The target is the bacterial glycine cleavage system protein H.

Target sequence: MKERKCPFLETKTVTFCKAFPVKMIPVDSMSSSKSLCNSTNFQECSLYNEVSHVDKGLETVRGFHLKADYYYHPKHLWVAPSREDENEARVGIDDLAGRLIGKVDRASVPGENLPVKENSICFLLHSGQRTVRLVAPANGVIDAVNPKVAADPSIINEDPYSEGWIFSMRLKGNALTGLYHKNVARKWLESEVERLQRAFASDLGMTATDGGEAITDISGRLTEAQWEKIISQFLG

Starting minibinder: MRAEDYVAFVGVDDDDKVHVQVFDAATREQVINIVVDDASLDENGDADVYLDGKLVAHYRNDGDKWLSDDVR

In silico complex, binder last:
Amino acid sequence: MKERKCPFLETKTVTFCKAFPVKMIPVDSMSSSKSLCNSTNFQECSLYNEVSHVDKGLETVRGFHLKADYYYHPKHLWVAPSREDENEARVGIDDLAGRLIGKVDRASVPGENLPVKENSICFLLHSGQRTVRLVAPANGVIDAVNPKVAADPSIINEDPYSEGWIFSMRLKGNALTGLYHKNVARKWLESEVERLQRAFASDLGMTATDGGEAITDISGRLTEAQWEKIISQFLG
Amino acid sequence: MRAEDYVAFVGVDDDDKVHVQVFDAATREQVINIVVDDASLDENGDADVYLDGKLVAHYRNDGDKWLSDDVR
């Protein structure tokens, strides 16, 4: 009989990986019964591991990331107690702090065995000629310094809640008392974003967000005087 | 920062001993790591460090730092 349809017509069912950054690329290996995507071994996929690790336990509050199970100091430092020993904790800065500081290119961090006191200046972060003095978020003693931060300080900006931890410390007594946690931390960060929006409206004549998205290059939009004022208001 | 380009950190432990750590700012090499019985830290976060009664380091909370050549 005659041609049933145009010989150039081809119909395909396309399966794509939602985590894959280029959409609509066919991933035929994902649709086969032998693929990692269709097996109990999907955790061996490098893309899954990258996306799931970064997304695990992260929330978004008005465009800024938050790991709600961490404890937060009002100056945007977090404390994450170890599951294995709750008297030991990692310390870093939150997503908002990293965006305000800018790309960190150098960190000056105390070594092991230094006693630190909550709210006393503890370490320095640098972005070009800009320097931020950060306080200790809790009482304790420095246990270890993250070697990845020494090698590439910008990981503080890129992965603030996992690989971007700055130091670990042994906590003293009531070290977590008064730090924000879970729902309190979410409400605190929401109010901080509102405060940041008001500061930007006052200084730049612009909103800090449009439709709930954070400004992507906060530090680059500021003069040195504006930057110092913002840093003093939020981190100082 | 100054010609020496050092960064100093000072802390007081539970036994009131003063820990002083000093690093080369560029290389991150630790050049001093001592524990002494006598140092002062004032309400501004400024610190003076003494070894055998002599001032050998100071740290100011505004970032001004000095380290004596006698403590390496």

Every structure and binding outcome here is a computed prediction, with no measurement behind it.

Would H19R with R28L make a stronger or weaker candidate? Binder H19 hydrogen-bonds to the target's N113 backbone and rests on its P115, while binder R28 grazes target A107. Much weaker, the prediction says, with no reliable binding pose. A long arginine may fit poorly where a compact ring lay against proline, though either mutation could be responsible.

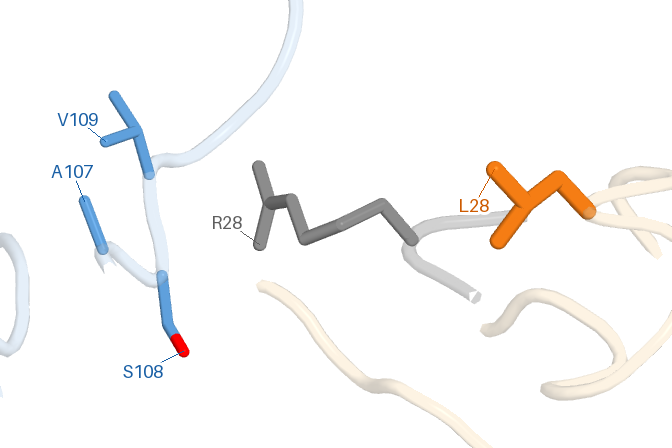
R28L overlaid on the reference pose near target A107, S108 and V109, with the old side chain gray, the new one orange and target residues blue. Throughout, dashed lines are the polar contacts of just the one model drawn; the description keeps to bonds found in a majority of the models.

Is a variant with G11Y and D62N worse than the reference, our best design so far? Binder G11 brushes target L114 and P115, and binder D62 hydrogen-bonds through its backbone to target R133. Yes, predicted binding is far worse, and the binder cannot be confidently placed. Asparagine could keep a backbone bond, so crowding by tyrosine is the likelier cause.

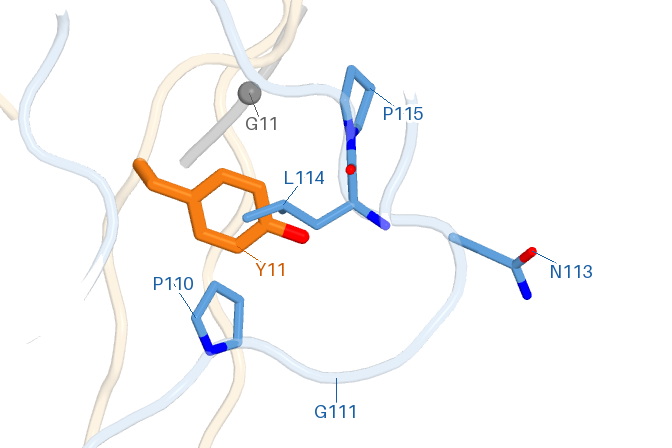
G11Y overlaid on the reference pose beside target N113, L114 and P115.

What happens to binding with D13N and N61H? Binder D13 lies against target P115, and the backbone of binder N61 bonds to target R133. It is predicted to go down. N13 still meets the proline, but H61 has no lasting contact, and binder F9 leaves target L114. The lost loop bond may matter, as may the lost charge.

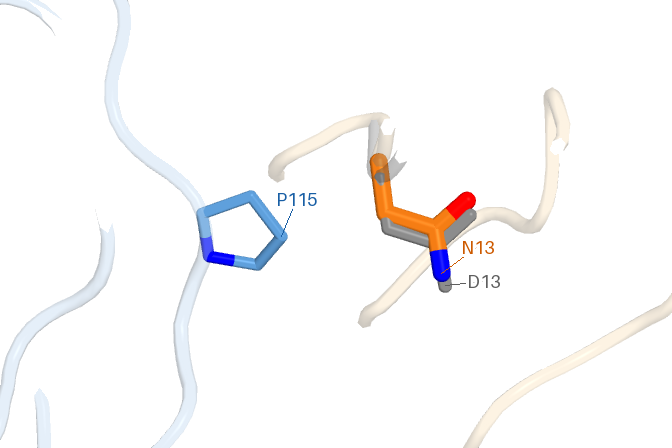
D13N beside target P115.

Does K65N, replacing a sixth-strand lysine with no steady partner on the target, help the binder stick? No, modelled binding stays roughly where it was, and the mutation is not kept. N65 only skims target I121, apparently too lightly to matter.

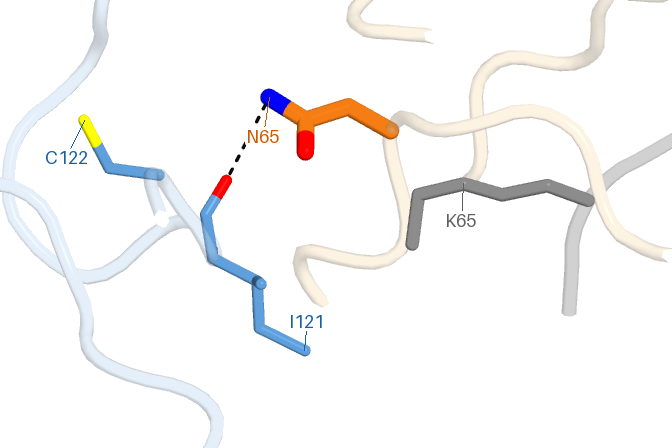
K65N near target I121 and C122, with the old binder overlaid on the new pose.

Would D14N with F23L be stronger or weaker? Binder D14 forms a salt bridge from a loop to target K172, and binder F23, on the second strand, covers target P110. Weaker, by prediction. N14 hardly reaches the lysine, and L23 only brushes target V109 and G111. The pose shifts: binder R28 gains the target's P110 backbone and V145, while binder F9 loses target L114 and C122. Those gains probably cannot repay a lost charge pair and lost ring packing.

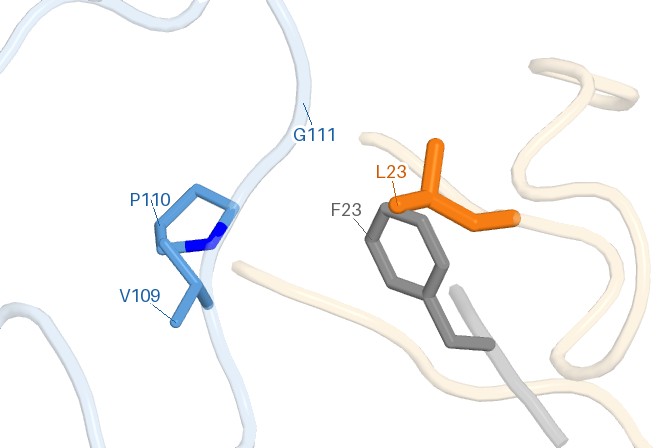
F23L beside target V109, P110 and G111.

Is Q21N with R28I worse than the reference? Binder Q21, on the second strand, hydrogen-bonds to the target's G111 and E112 backbones and nestles against its G111 and L114. Binder R28 just reaches target A107. Yes, it is computed to be far worse, with no convincing pose. Asparagine keeps the amide but is one carbon shorter, so it may fall short of the target's loop, although R28I could contribute.

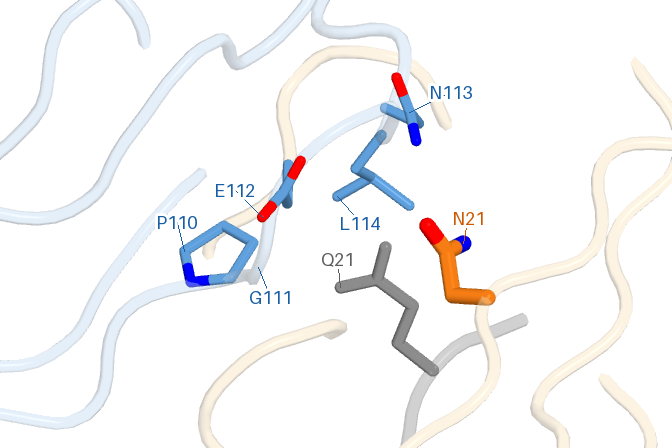
Q21N overlaid on the reference pose near target G111, E112 and L114.

What do V7L and F9M do to binding? On the binder's first strand, V7 touches target S108, and F9 spreads across target S108, V109, P110, L114 and C122. Predicted binding falls sharply, leaving no dependable pose. Both replacements are hydrophobic, which suggests that shape matters too: flexible methionine may be a poor substitute for a flat ring.

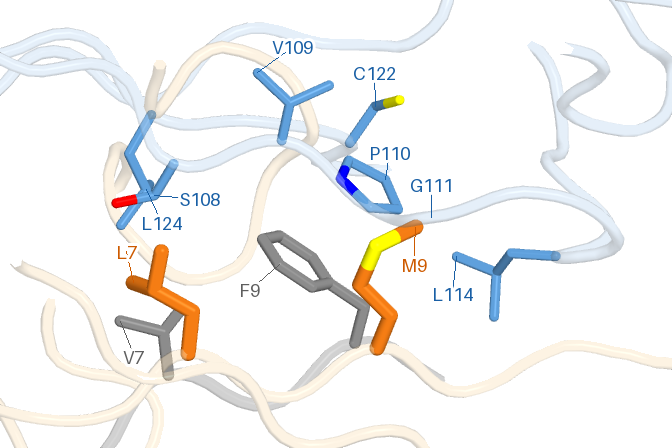
V7L and F9M overlaid on the reference pose near target S108, P110, C122 and L124.

Does D46N, in a binder loop with no sustained target contact, improve the grip? No, computed binding is about the same, so the reference stands. N46 makes no steady contact either. Binder F9 loses target L114, suggesting that this particular contact is dispensable.

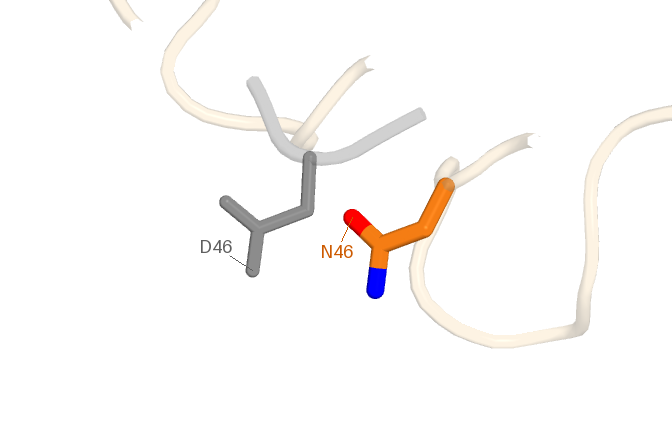
D46N, with the old binder overlaid on the new pose and no target residue close enough to draw.

Would V10I with Q21H strengthen or weaken the candidate? Binder V10 lightly touches target L114, while binder Q21 holds the target's G111 and E112 backbones. The prediction is much weaker, without a trustworthy pose. Histidine can form hydrogen bonds, but its ring may not place them where glutamine does. The added bulk of I10 could also be at fault.

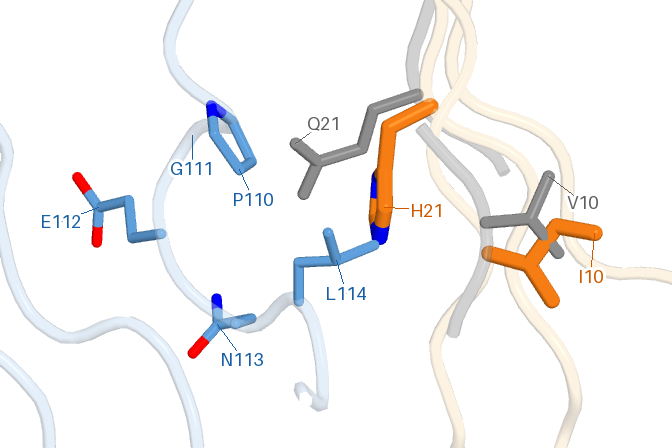
V10I and Q21H overlaid on the reference pose near target G111, E112 and L114.

Is Q21I with R28V worse than the reference? These replace the same backbone-binding glutamine and the arginine that grazes target A107. Yes, modelled binding is far worse, and no clear pose emerges. Isoleucine's side chain cannot hydrogen-bond at all. Each Q21 replacement came with another mutation, but together they suggest that both glutamine's reach and its amide matter.

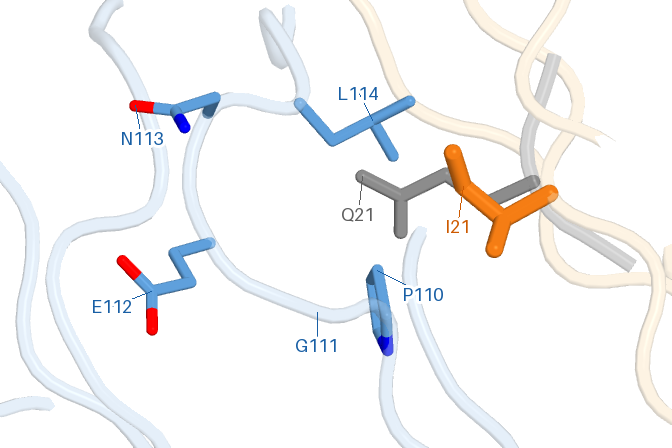
Q21I overlaid on the reference pose near target G111, E112 and L114.

What happens with G11A, which adds a methyl where the binder's first strand skims target L114 and P115? Binding is expected to drop. A11 now presses against both residues, but binder F9 loses target C122. Even a methyl may wedge the surfaces apart, which would fit the larger drop in the tyrosine trial.

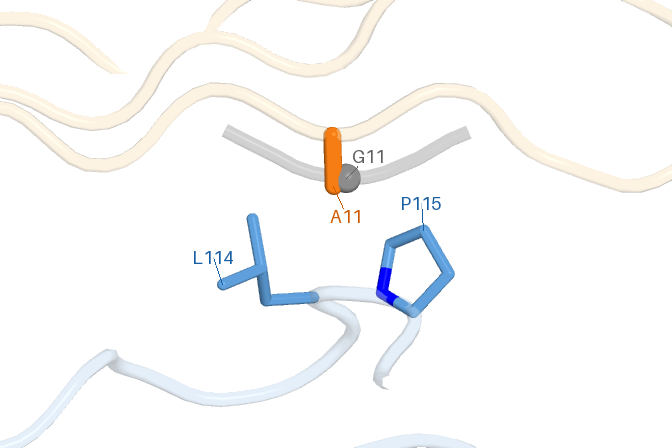
G11A beside target L114 and P115.

Do F9L and D13Y make the binder stick better? Binder F9 covers the target patch around P110 and C122, and binder D13 leans on target P115. No, predicted binding is far worse and the pose is unresolved. Leucine, like methionine, may not fill the ring's space, although a bulky Y13 could also interfere.

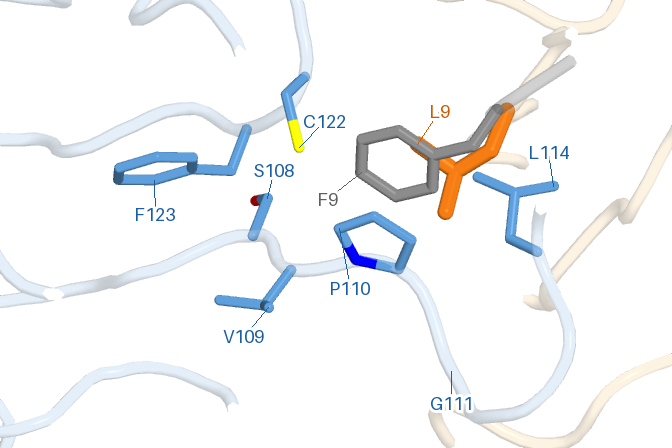
F9L overlaid on the reference pose near target V109, P110, C122 and F123.

Would V35I with Y50P be a stronger or weaker candidate? These residues sit on the binder's third and fourth strands, neither in steady contact with the target. Stronger, the prediction says, and this variant becomes the reference. Neither new residue engages the target, and binder F9 loses target L114, so the contacts do not explain the gain. Proline usually disrupts strands, and an indirect change in the binder's shape is possible.

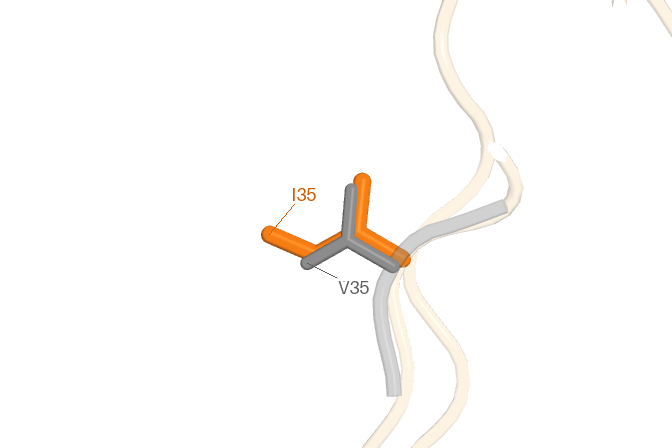
V35I, with no target residue close enough to draw.

Is adding R28Q and S40E worse than keeping this reference? Binder R28 now hydrogen-bonds to the target's A150 backbone, while binder S40, also in a loop, has no regular partner. No, it is predicted to be better, and both mutations are kept. Q28 bonds to the target's A107 backbone instead, and E40 makes no steady contact. A shorter, neutral side chain may suit that target strand, but neither mutation is tested alone.

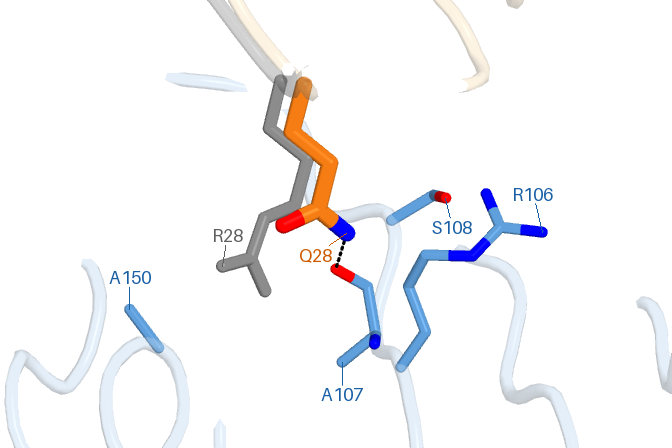
R28Q near target R106, A107, S108 and A150.

What happens to binding with K65N on this reference? Binder K65 now hydrogen-bonds to the target's I121 backbone and, through its own backbone, to target R133. Computed binding goes up, and the mutation is kept. N65 retains both bonds, while binder Q28 trades the target's A107 backbone for packing and a hydrogen bond with its S108. Removing a positive charge near target R133 may help. The same mutation was neutral earlier, perhaps because position 65 was not yet engaged.

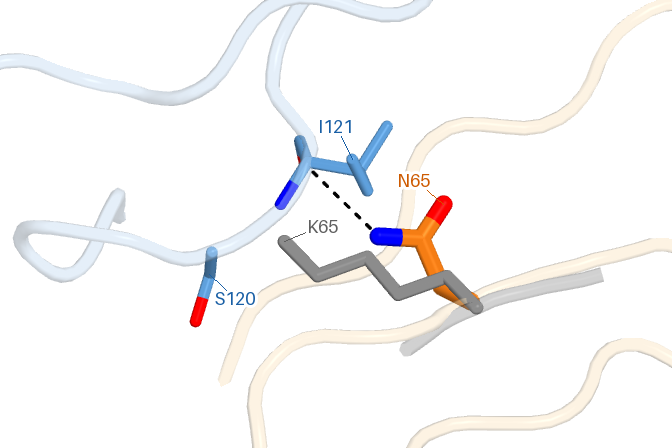
K65N beside target S120 and I121.

The best design carries R28Q, V35I, S40E, Y50P and K65N. It is predicted to bind far better than the start, with a confidently modelled interface.

Final sequence: MRAEDYVAFVGVDDDDKVHVQVFDAATQEQVINIIVDDAELDENGDADVPLDGKLVAHYRNDGDNWLSDDVR

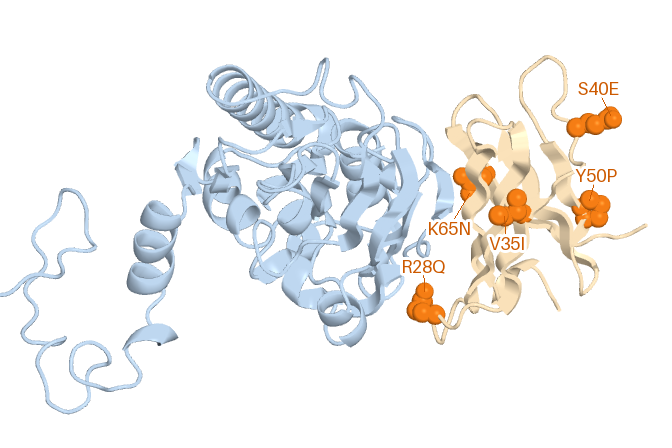
The final complex, with the target pale blue, the binder pale orange and the side chains that differ from the start as orange spheres.

The predictions favor a binder with aromatic rings around the target's P110. Binder F23 rests on that proline, and binder F9 spans target S108 to P110, C122 and F123, with binder V7 alongside on target L124. They also favor glutamine at binder position 21 to reach the target's G111 and E112 backbones, and glycine at 11 to leave room. Binder D13 and H19 lie against target P115, and the acidic binder D14 pairs with target K172.

Around this core, the modelled interface is polar, with neutral amides favored at binder positions 28 and 65, facing target S108 and I121. Binder D64 forms a salt bridge with target R133, and the backbones of binder A25, N61 and G63 bond to target R106, K117 and I121, respectively.

The predictions argue against adding bulk at binder position 11. From paired mutations, they also caution against replacing the binder's Q21, H19 or N61, trading its interface phenylalanines for nonaromatic side chains, or neutralizing D14. The predicted gains all come from leaving the core residues in place and changing positions at its edge or away from the interface.